The target was the ATP-dependent Clp protease adaptor ClpS from a Bacteroidota bacterium: MNADYINNPKMDEASSKRGGLNKFLILHNDDFHTFDYVVDALVEVCNHDSAQAEQCAYIAHYKGKCDIKKGRFDKLNVMKQELLEKELIVTIE

The starting design was a 92-residue minibinder: QPLEFEPVVVEPDDSLETLRAKAAEIIELLAPYLSPEILEKLRAFAASTADDERKLARFVNVMNAVLQMLAEDPDEDIDEAVENWIEYYLDQ

This is the structural model for those sequences.
């Protein structure tokens, strides 16, 4: 949902047509999986290279959460379901 | 005011010697922003991984994330970030 819909009708129309592009897939820290498990999941599901996966896994550990992908809801939701099947904690926000 | 750093990029075909050089390089980029105590811990930790390509590549990748956090927020407490990683790694 776009909170700015009142101020610019043309922008709101464009935002409505592309509403999913403002979503983020968020990885949250957990206490159960090793660093390697998380890294491997990010490479496999999100097509991260090793550097991206290791950086995101670390940030989730240290900061509590990390934005791991930006995109349309429908594409992010496929990744979310795959990561949930691997027992990782993920949300779309 | 944001800081700017040249990234220390790990390549898939980097040799162990190249990875050691990159680890030394990223430590020197972080050094001015670390307390002497934490810098000593970081150097010791890097030395403990120096014979393992996978561990050393990971070291560089994670320290690049620390460097990026500092670049985005100069008030970031990277002493804590570095110490947190060392403790987390040892608990694996």
């Amino acid at each position: 949902m776009n909170a700015d819909y009142i101020n610019n009708p043309k922008m709101d129309e464009a935002s409505s047509k592309r509403g999913g592009l403002n979503k983020f897939l968020i990885l949250h820290n957990d206490d159960f999986h090793t660093f390697d498990y998380v890294v491997d999941a990010l490479v496999e599901v999100c097509n991260h290279d090793s550097a991206q996966a290791e950086q995101c896994a670390y940030i989730a550990h240290y900061k509590g959460k990390c934005d791991i992908k930006k995109g349309r809801f429908d594409k992010l939701n496929v990744m979310k379901q795959e990561l949930l099947e691997k027992e990782l904690i993920v949300t779309i926000e | 005011q944001p800081l700017e750093f040249e990234p220390v990029v790990v390549e898939p075909d980097d040799s162990l010697e190249t990875l050691r050089a990159k680890a030394a390089e990223i430590i020197e980029l972080l050094a001015p922003y670390l307390s002497p105590e934490i810098l000593e811990k970081l150097r010791a930790f890097a030395a403990s991984t120096a014979d393992d390509e996978r561990k050393l590549a990971r070291f560089v990748n994670v320290m690049n994330a620390v460097l990026q956090m500092l670049a985005e927020d100069p008030d970031e407490d990277i002493d804590e970030a570095v110490e947190n990683w060392i403790e987390y790694y040892l608990d694996q």

The site on ClpS was mostly helical, with the aromatic side chains F35, Y58, H61 and Y62 lying among the charged D36, E54 and K63. The binder faced it with its third and fourth helices. Every structure and binding outcome here was computed, and none was measured in an experiment.

The first variant made three mutations to the binder: R54D, R58Y and E76K. The predicted outcome was a large decline in binding, with no reliable placement on the target. Binder R58 had lain against target F35 and formed salt bridges with target D36 and E54, while binder E76 had paired with target K63. Tyrosine removed one positive charge and the other mutations each reversed a charge, so an electrostatic mismatch was a plausible cause.

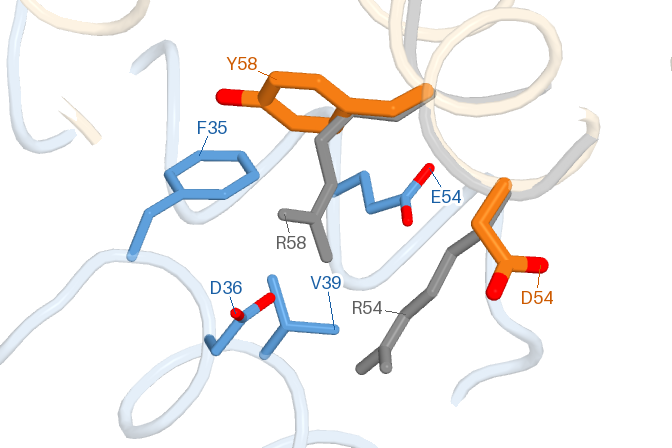
R58Y and R54D laid onto the earlier pose near target F35, D36, V39 and E54, with old side chains gray, new ones orange and target residues blue. Each close-up shows one of several predicted models, with close polar atoms joined by dashes; some don't hold up in repeat predictions, and the text doesn't count them.

The next variant carried R58T and W85I, and its predicted affinity fell far below that of the working design, still the starting sequence. Again the model could not settle on a complex. Threonine lacks arginine's reach and charge, and isoleucine lacks the broad ring that binder W85 had set against target F35 and Y58. Either loss could have mattered.

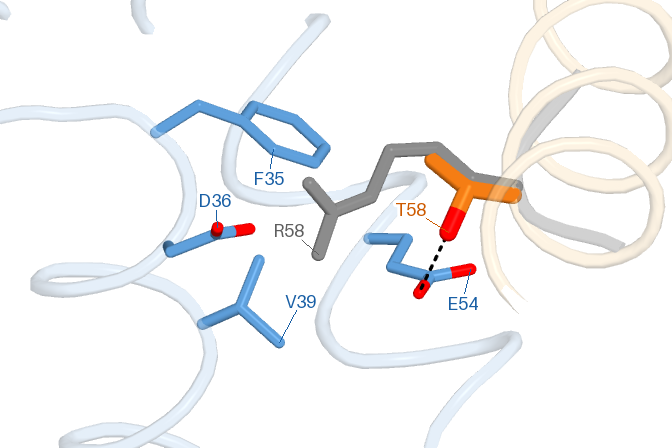
R58T beside target F35, D36, V39 and E54.

Given N61R and Q92R, the binder was expected to fall well short of the working design, and its position was uncertain. Binder N61 had fitted against target A51, with hydrogen bonds to target E54 and Q55, the latter involving backbone. Binder Q92 had hydrogen-bonded to the backbone of target F35. Arginines may have been too long to replace these neutral amides.

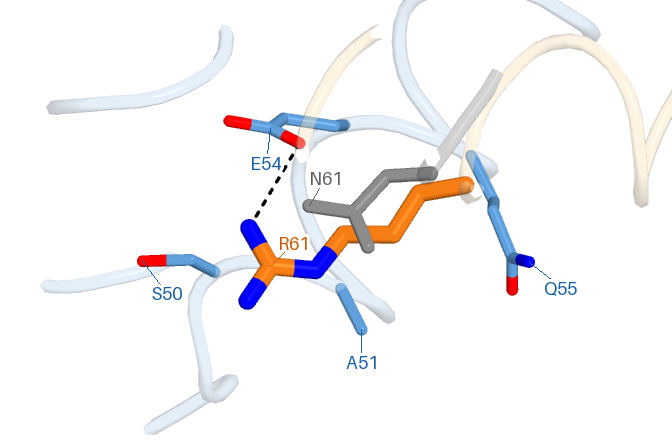
N61R beside target S50, A51, E54 and Q55.

D51G and E80D came next, and the predicted outcome was an improvement. Binder position 51, in a loop, had no lasting target contact before or after. On the fourth helix, binder E80 had simply rested on target Y62, whereas D80 also hydrogen-bonded to it. The shorter acid probably held its carboxylate better for the tyrosine hydroxyl, although the glycine may have contributed. Both mutations entered the working design.

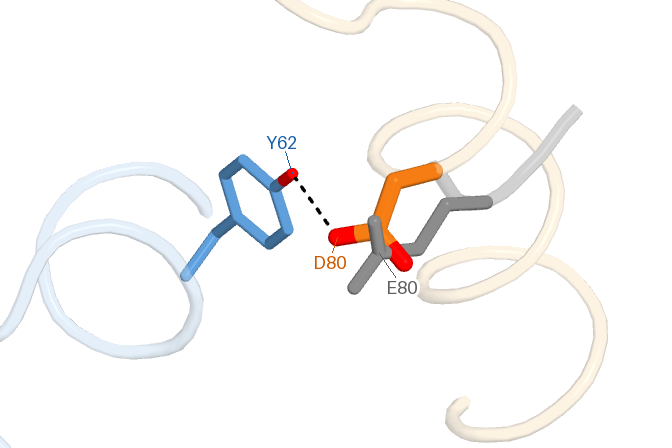
E80D beside target Y62.

With W85V, Y88A and Q92M, predicted affinity dropped sharply relative to this new working design. Binder V85 still reached target Y58 but not F35. Binder Y88 had lain against target F35 and H61, and alanine only grazed H61. Methionine at binder position 92 gave up glutamine's hold on target T34 and F35. All three mutations thus withdrew from F35, suggesting that this ring needed covering.

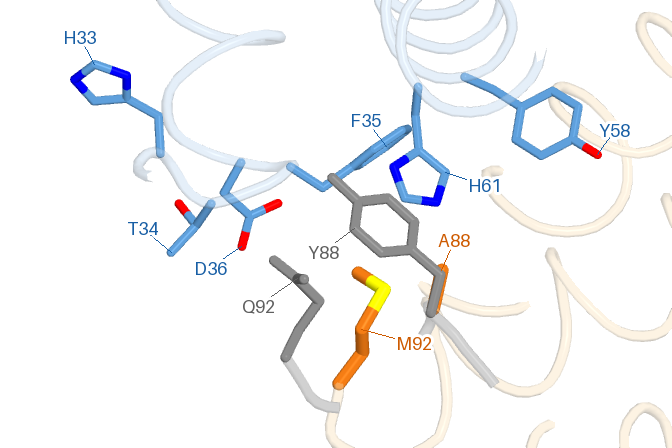
Y88A and Q92M among target H33, T34, F35, D36, Y58 and H61.

Given E72T and Q92R, the variant was expected to bind less well than the working design. Binder position 72 stayed clear of the target. R92 merely brushed target T34, losing glutamine's packing and its hydrogen bond to the target F35 backbone. That seemed the likelier cause, and added contact between binder A65 and target Y58 did not make up for it.

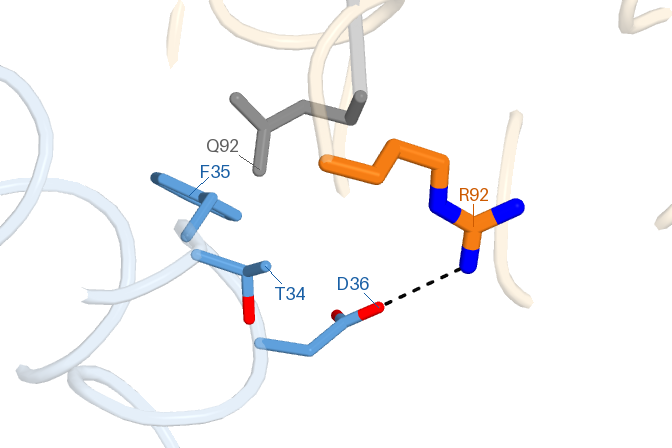
Q92R beside target T34, F35 and D36.

R58S, W85L and Y88F were then made together, and the prediction was a steep decline. Binder S58 hydrogen-bonded to target E54 but gave up both salt bridges and the contact with target F35. Binder L85 also lost F35, retaining target Y58, while binder F88 kept the tyrosine's partners. Lost charge pairing and thinner cover over F35 were both reasonable explanations.

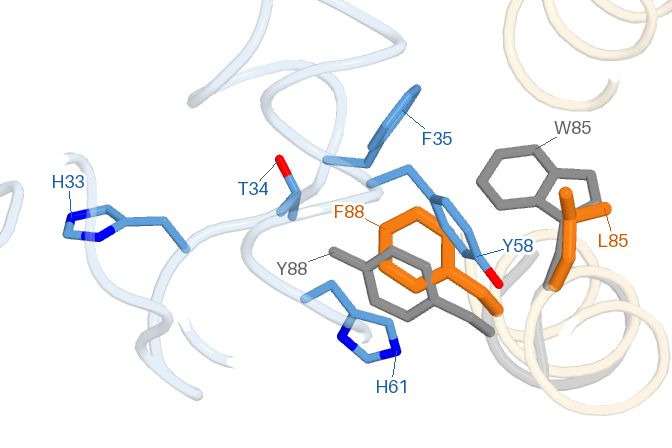
Y88F and W85L among target H33, T34, F35, Y58 and H61.

For the variant with E72P and E76N, predicted affinity roughly matched the working design. Binder P72 did not engage the target, and binder N76 replaced the salt bridge to target K63 with a hydrogen bond. Nearby, binder M69 left target Y62 and K63 as binder L70 settled against target Y58, I59 and Y62. This edge apparently tolerated a neutral partner and some repacking. Neither mutation was kept.

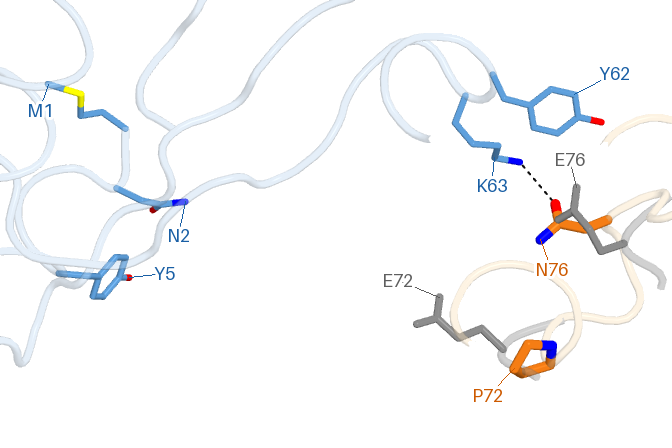
E76N and E72P with target M1, N2, Y5, Y62 and K63.

Given E72I and D80W, the variant was expected to trail the working design. Binder position 72 again made no steady contact. Binder W80 lay against target Y62 without aspartate's hydrogen bond, and the backbone hydrogen bond from binder A81 to that tyrosine disappeared too. Binder E76 picked up a bond to it, but the bulky ring seemed a poor exchange for the small acid.

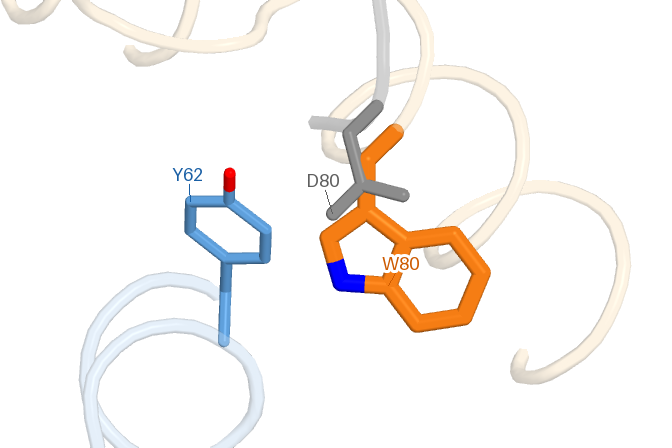
D80W beside target Y62.

The binder next received Q68M and Y88N, and predicted binding declined heavily. Binder position 68 stayed off the interface. N88 hydrogen-bonded to target H61 but lost the ring's packing against both H61 and F35, and binder Q92 slipped off target T34. A polar link was apparently no substitute for a broad aromatic surface here.

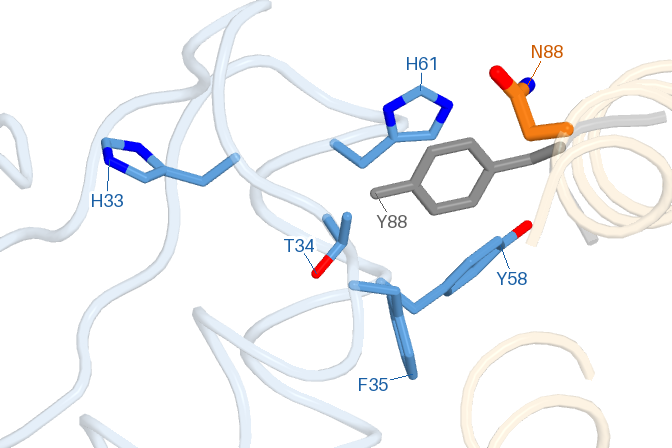
Y88N among target H33, T34, F35, Y58 and H61.

With Q68F and D80Y, predicted affinity decreased relative to the working design. Binder F68 found no steady partner, and binder Y80 touched target Y62 without hydrogen-bonding to it. This echoed the tryptophan result and suggested that aspartate's bond was worth more than extra ring surface, though neither aromatic was tried alone.

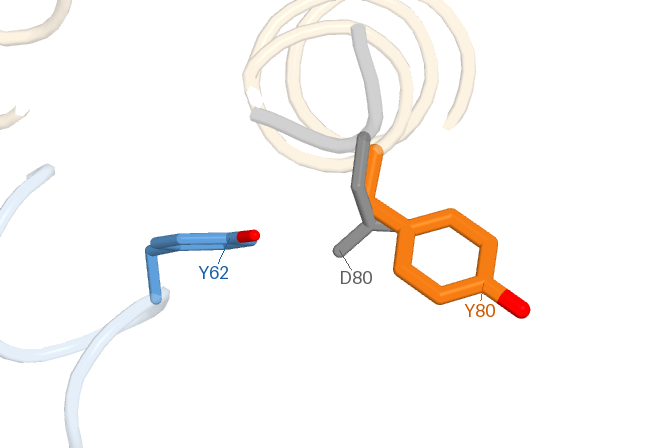
D80Y beside target Y62.

Given Q1P, I38Q and M69L, the variant was expected to surpass the working design. Binder positions 1 and 38 lay away from the target. On the third helix, binder M69 had been touching target Y58, I59, Y62 and K63. Leucine kept all but Y58, which binder A65 now contacted. A branched, less flexible side chain may have fitted this largely hydrophobic patch more neatly, but the distant mutations could also have helped. All three were carried forward.

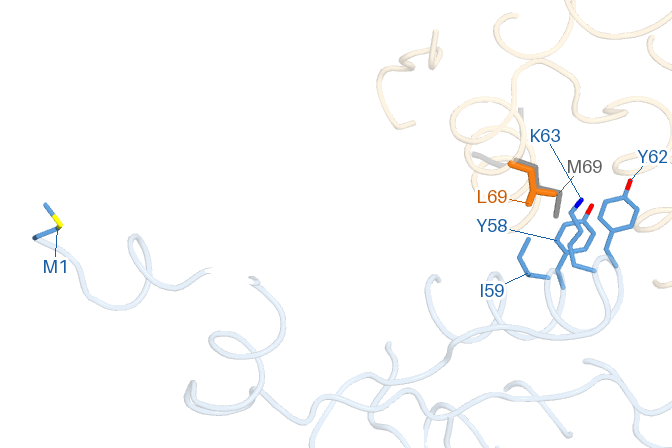
M69L among target M1, Y58, I59, Y62 and K63.

N61D, L69A and Y88K were applied to that updated design, and the predicted outcome was a large decline. The binder moved into a different pose. Its D61 had no steady contact, its A69 only skimmed target L84, and its K88 met target F32 and E87. Putting an acid near target E54 while removing two hydrophobic supports probably made the original site untenable.

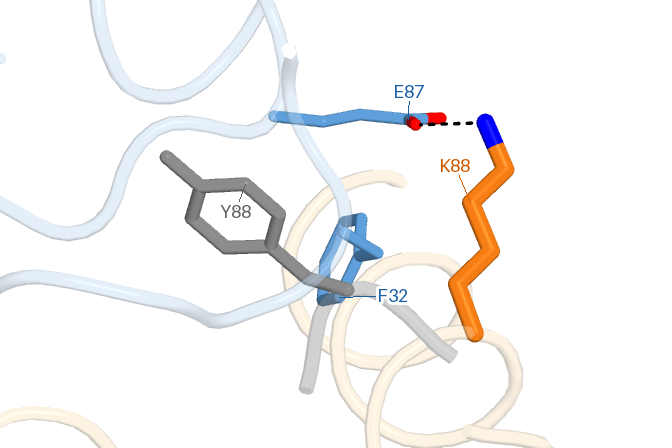
Y88K beside target F32 and E87, with the old binder laid onto the new pose.

The variant with V62T and Y88F had a predicted affinity far below the working design's. Binder T62 kept target Y58 and added F35, while binder F88 kept target F35 and H61 and added Y58. Elsewhere, binder D80 left target Y62, binder E76 moved onto it, and binder N61 lost its backbone hydrogen bond with target Q55. A polar threonine among aromatic rings or the missing tyrosine hydroxyl may have unsettled the fit, but the contacts did not clearly explain so large a drop.

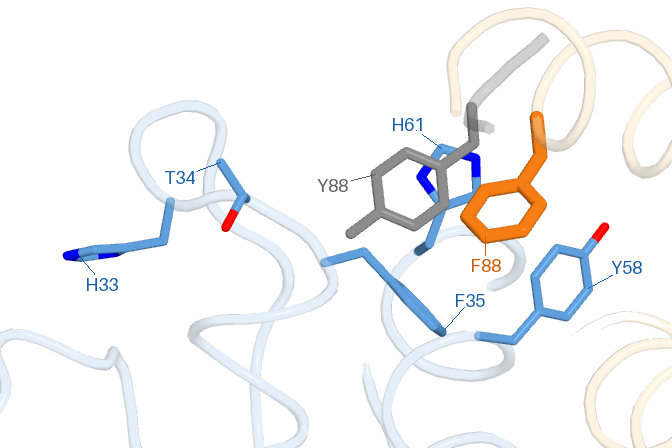
Y88F among target H33, T34, F35, Y58 and H61.

Given W85L and Y88F, the variant was expected to fall far short of the working design. This pair had appeared earlier with R58S, but here binder R58 was intact. Binder L85 again lost target F35, and binder Q92 lost both target T34 and its bond to the F35 backbone. Binder F88 kept its partners. The pair was therefore damaging by itself, plausibly because leucine could not span two rings as tryptophan did.

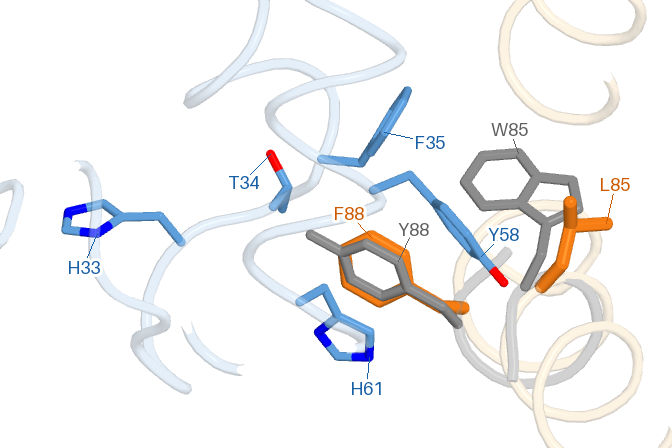
Y88F and W85L among target H33, T34, F35, Y58 and H61.

Another variant introduced N84S and Q92D, and the predicted outcome was a decline. Binder S84 still rested on target Y62, as asparagine had. Binder D92 lost glutamine's contacts with target T34 and the F35 backbone, and sat close to target D36. Repulsion between the two acids likely added to the cost of the missing hydrogen bond.

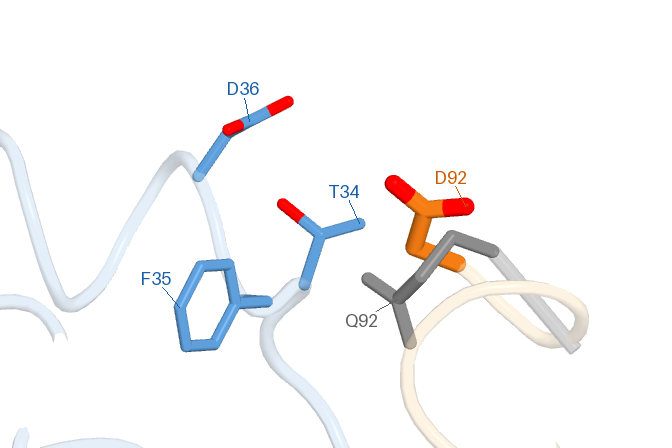
Q92D beside target T34, F35 and D36.

With R54K, E76R and Y88R, predicted affinity decreased relative to the working design. Binder R54 had by now formed a salt bridge with target D36, which lysine did not maintain. Binder R76 put a positive charge beside target K63, which paired with binder E72 instead. Binder R88 left target F35 and scarcely reached H61. Any of these changes could have been responsible.

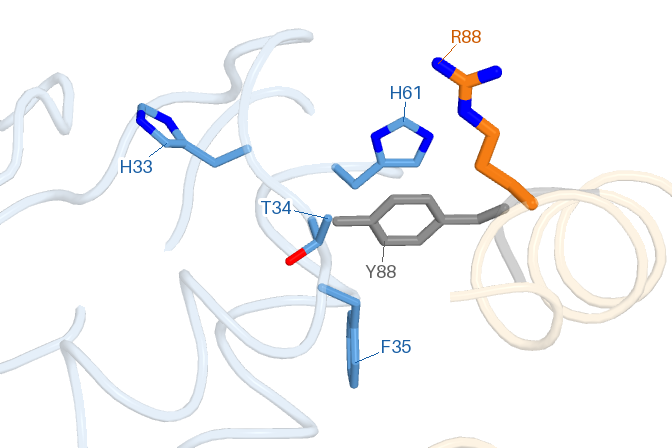
Y88R among target H33, T34, F35 and H61.

The best design overall carried Q1P, I38Q, D51G, M69L and E80D. It had a confidently modelled interface and was predicted to bind better than the start: PPLEFEPVVVEPDDSLETLRAKAAEIIELLAPYLSPEQLEKLRAFAASTAGDERKLARFVNVMNAVLQLLAEDPDEDIDDAVENWIEYYLDQ

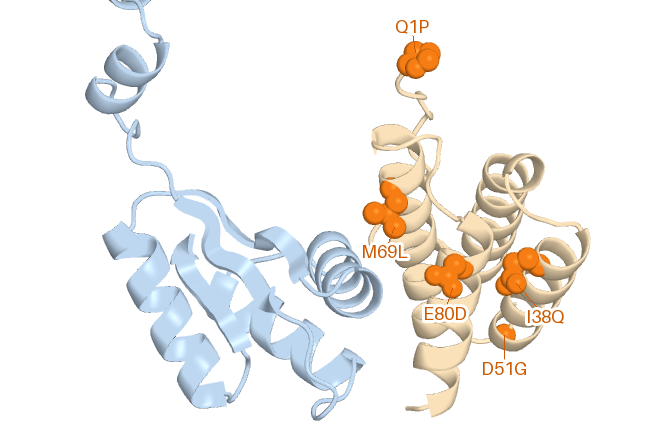
The final complex, with the target pale blue, the binder pale orange and side chains that differ from the start as orange spheres.

The predictions favored broad aromatic cover for target F35, Y58 and H61, supplied by binder W85 and Y88, with V62, A65 and V66 also against Y58. Every variant that replaced W85 or Y88 lost ground, even with phenylalanine at 88, though always alongside other mutations. Binder leucine at 69 suited target I59, Y62 and K63, and a short acid at binder position 80 suited target Y62 better than a large ring.

Around that core, the predictions favored binder arginines at 58 and 54 facing the target's acidic D36 and E54 patch, and an acid or neutral amide at binder position 76 facing target K63. They also favored neutral amides at binder positions 61 and 92, with asparagine bonding to target E54 and Q55 and glutamine to the target F35 backbone. The changes to avoid were those that uncovered target F35, replaced these two amides with charged side chains, or placed like charges beside target D36, E54 or K63.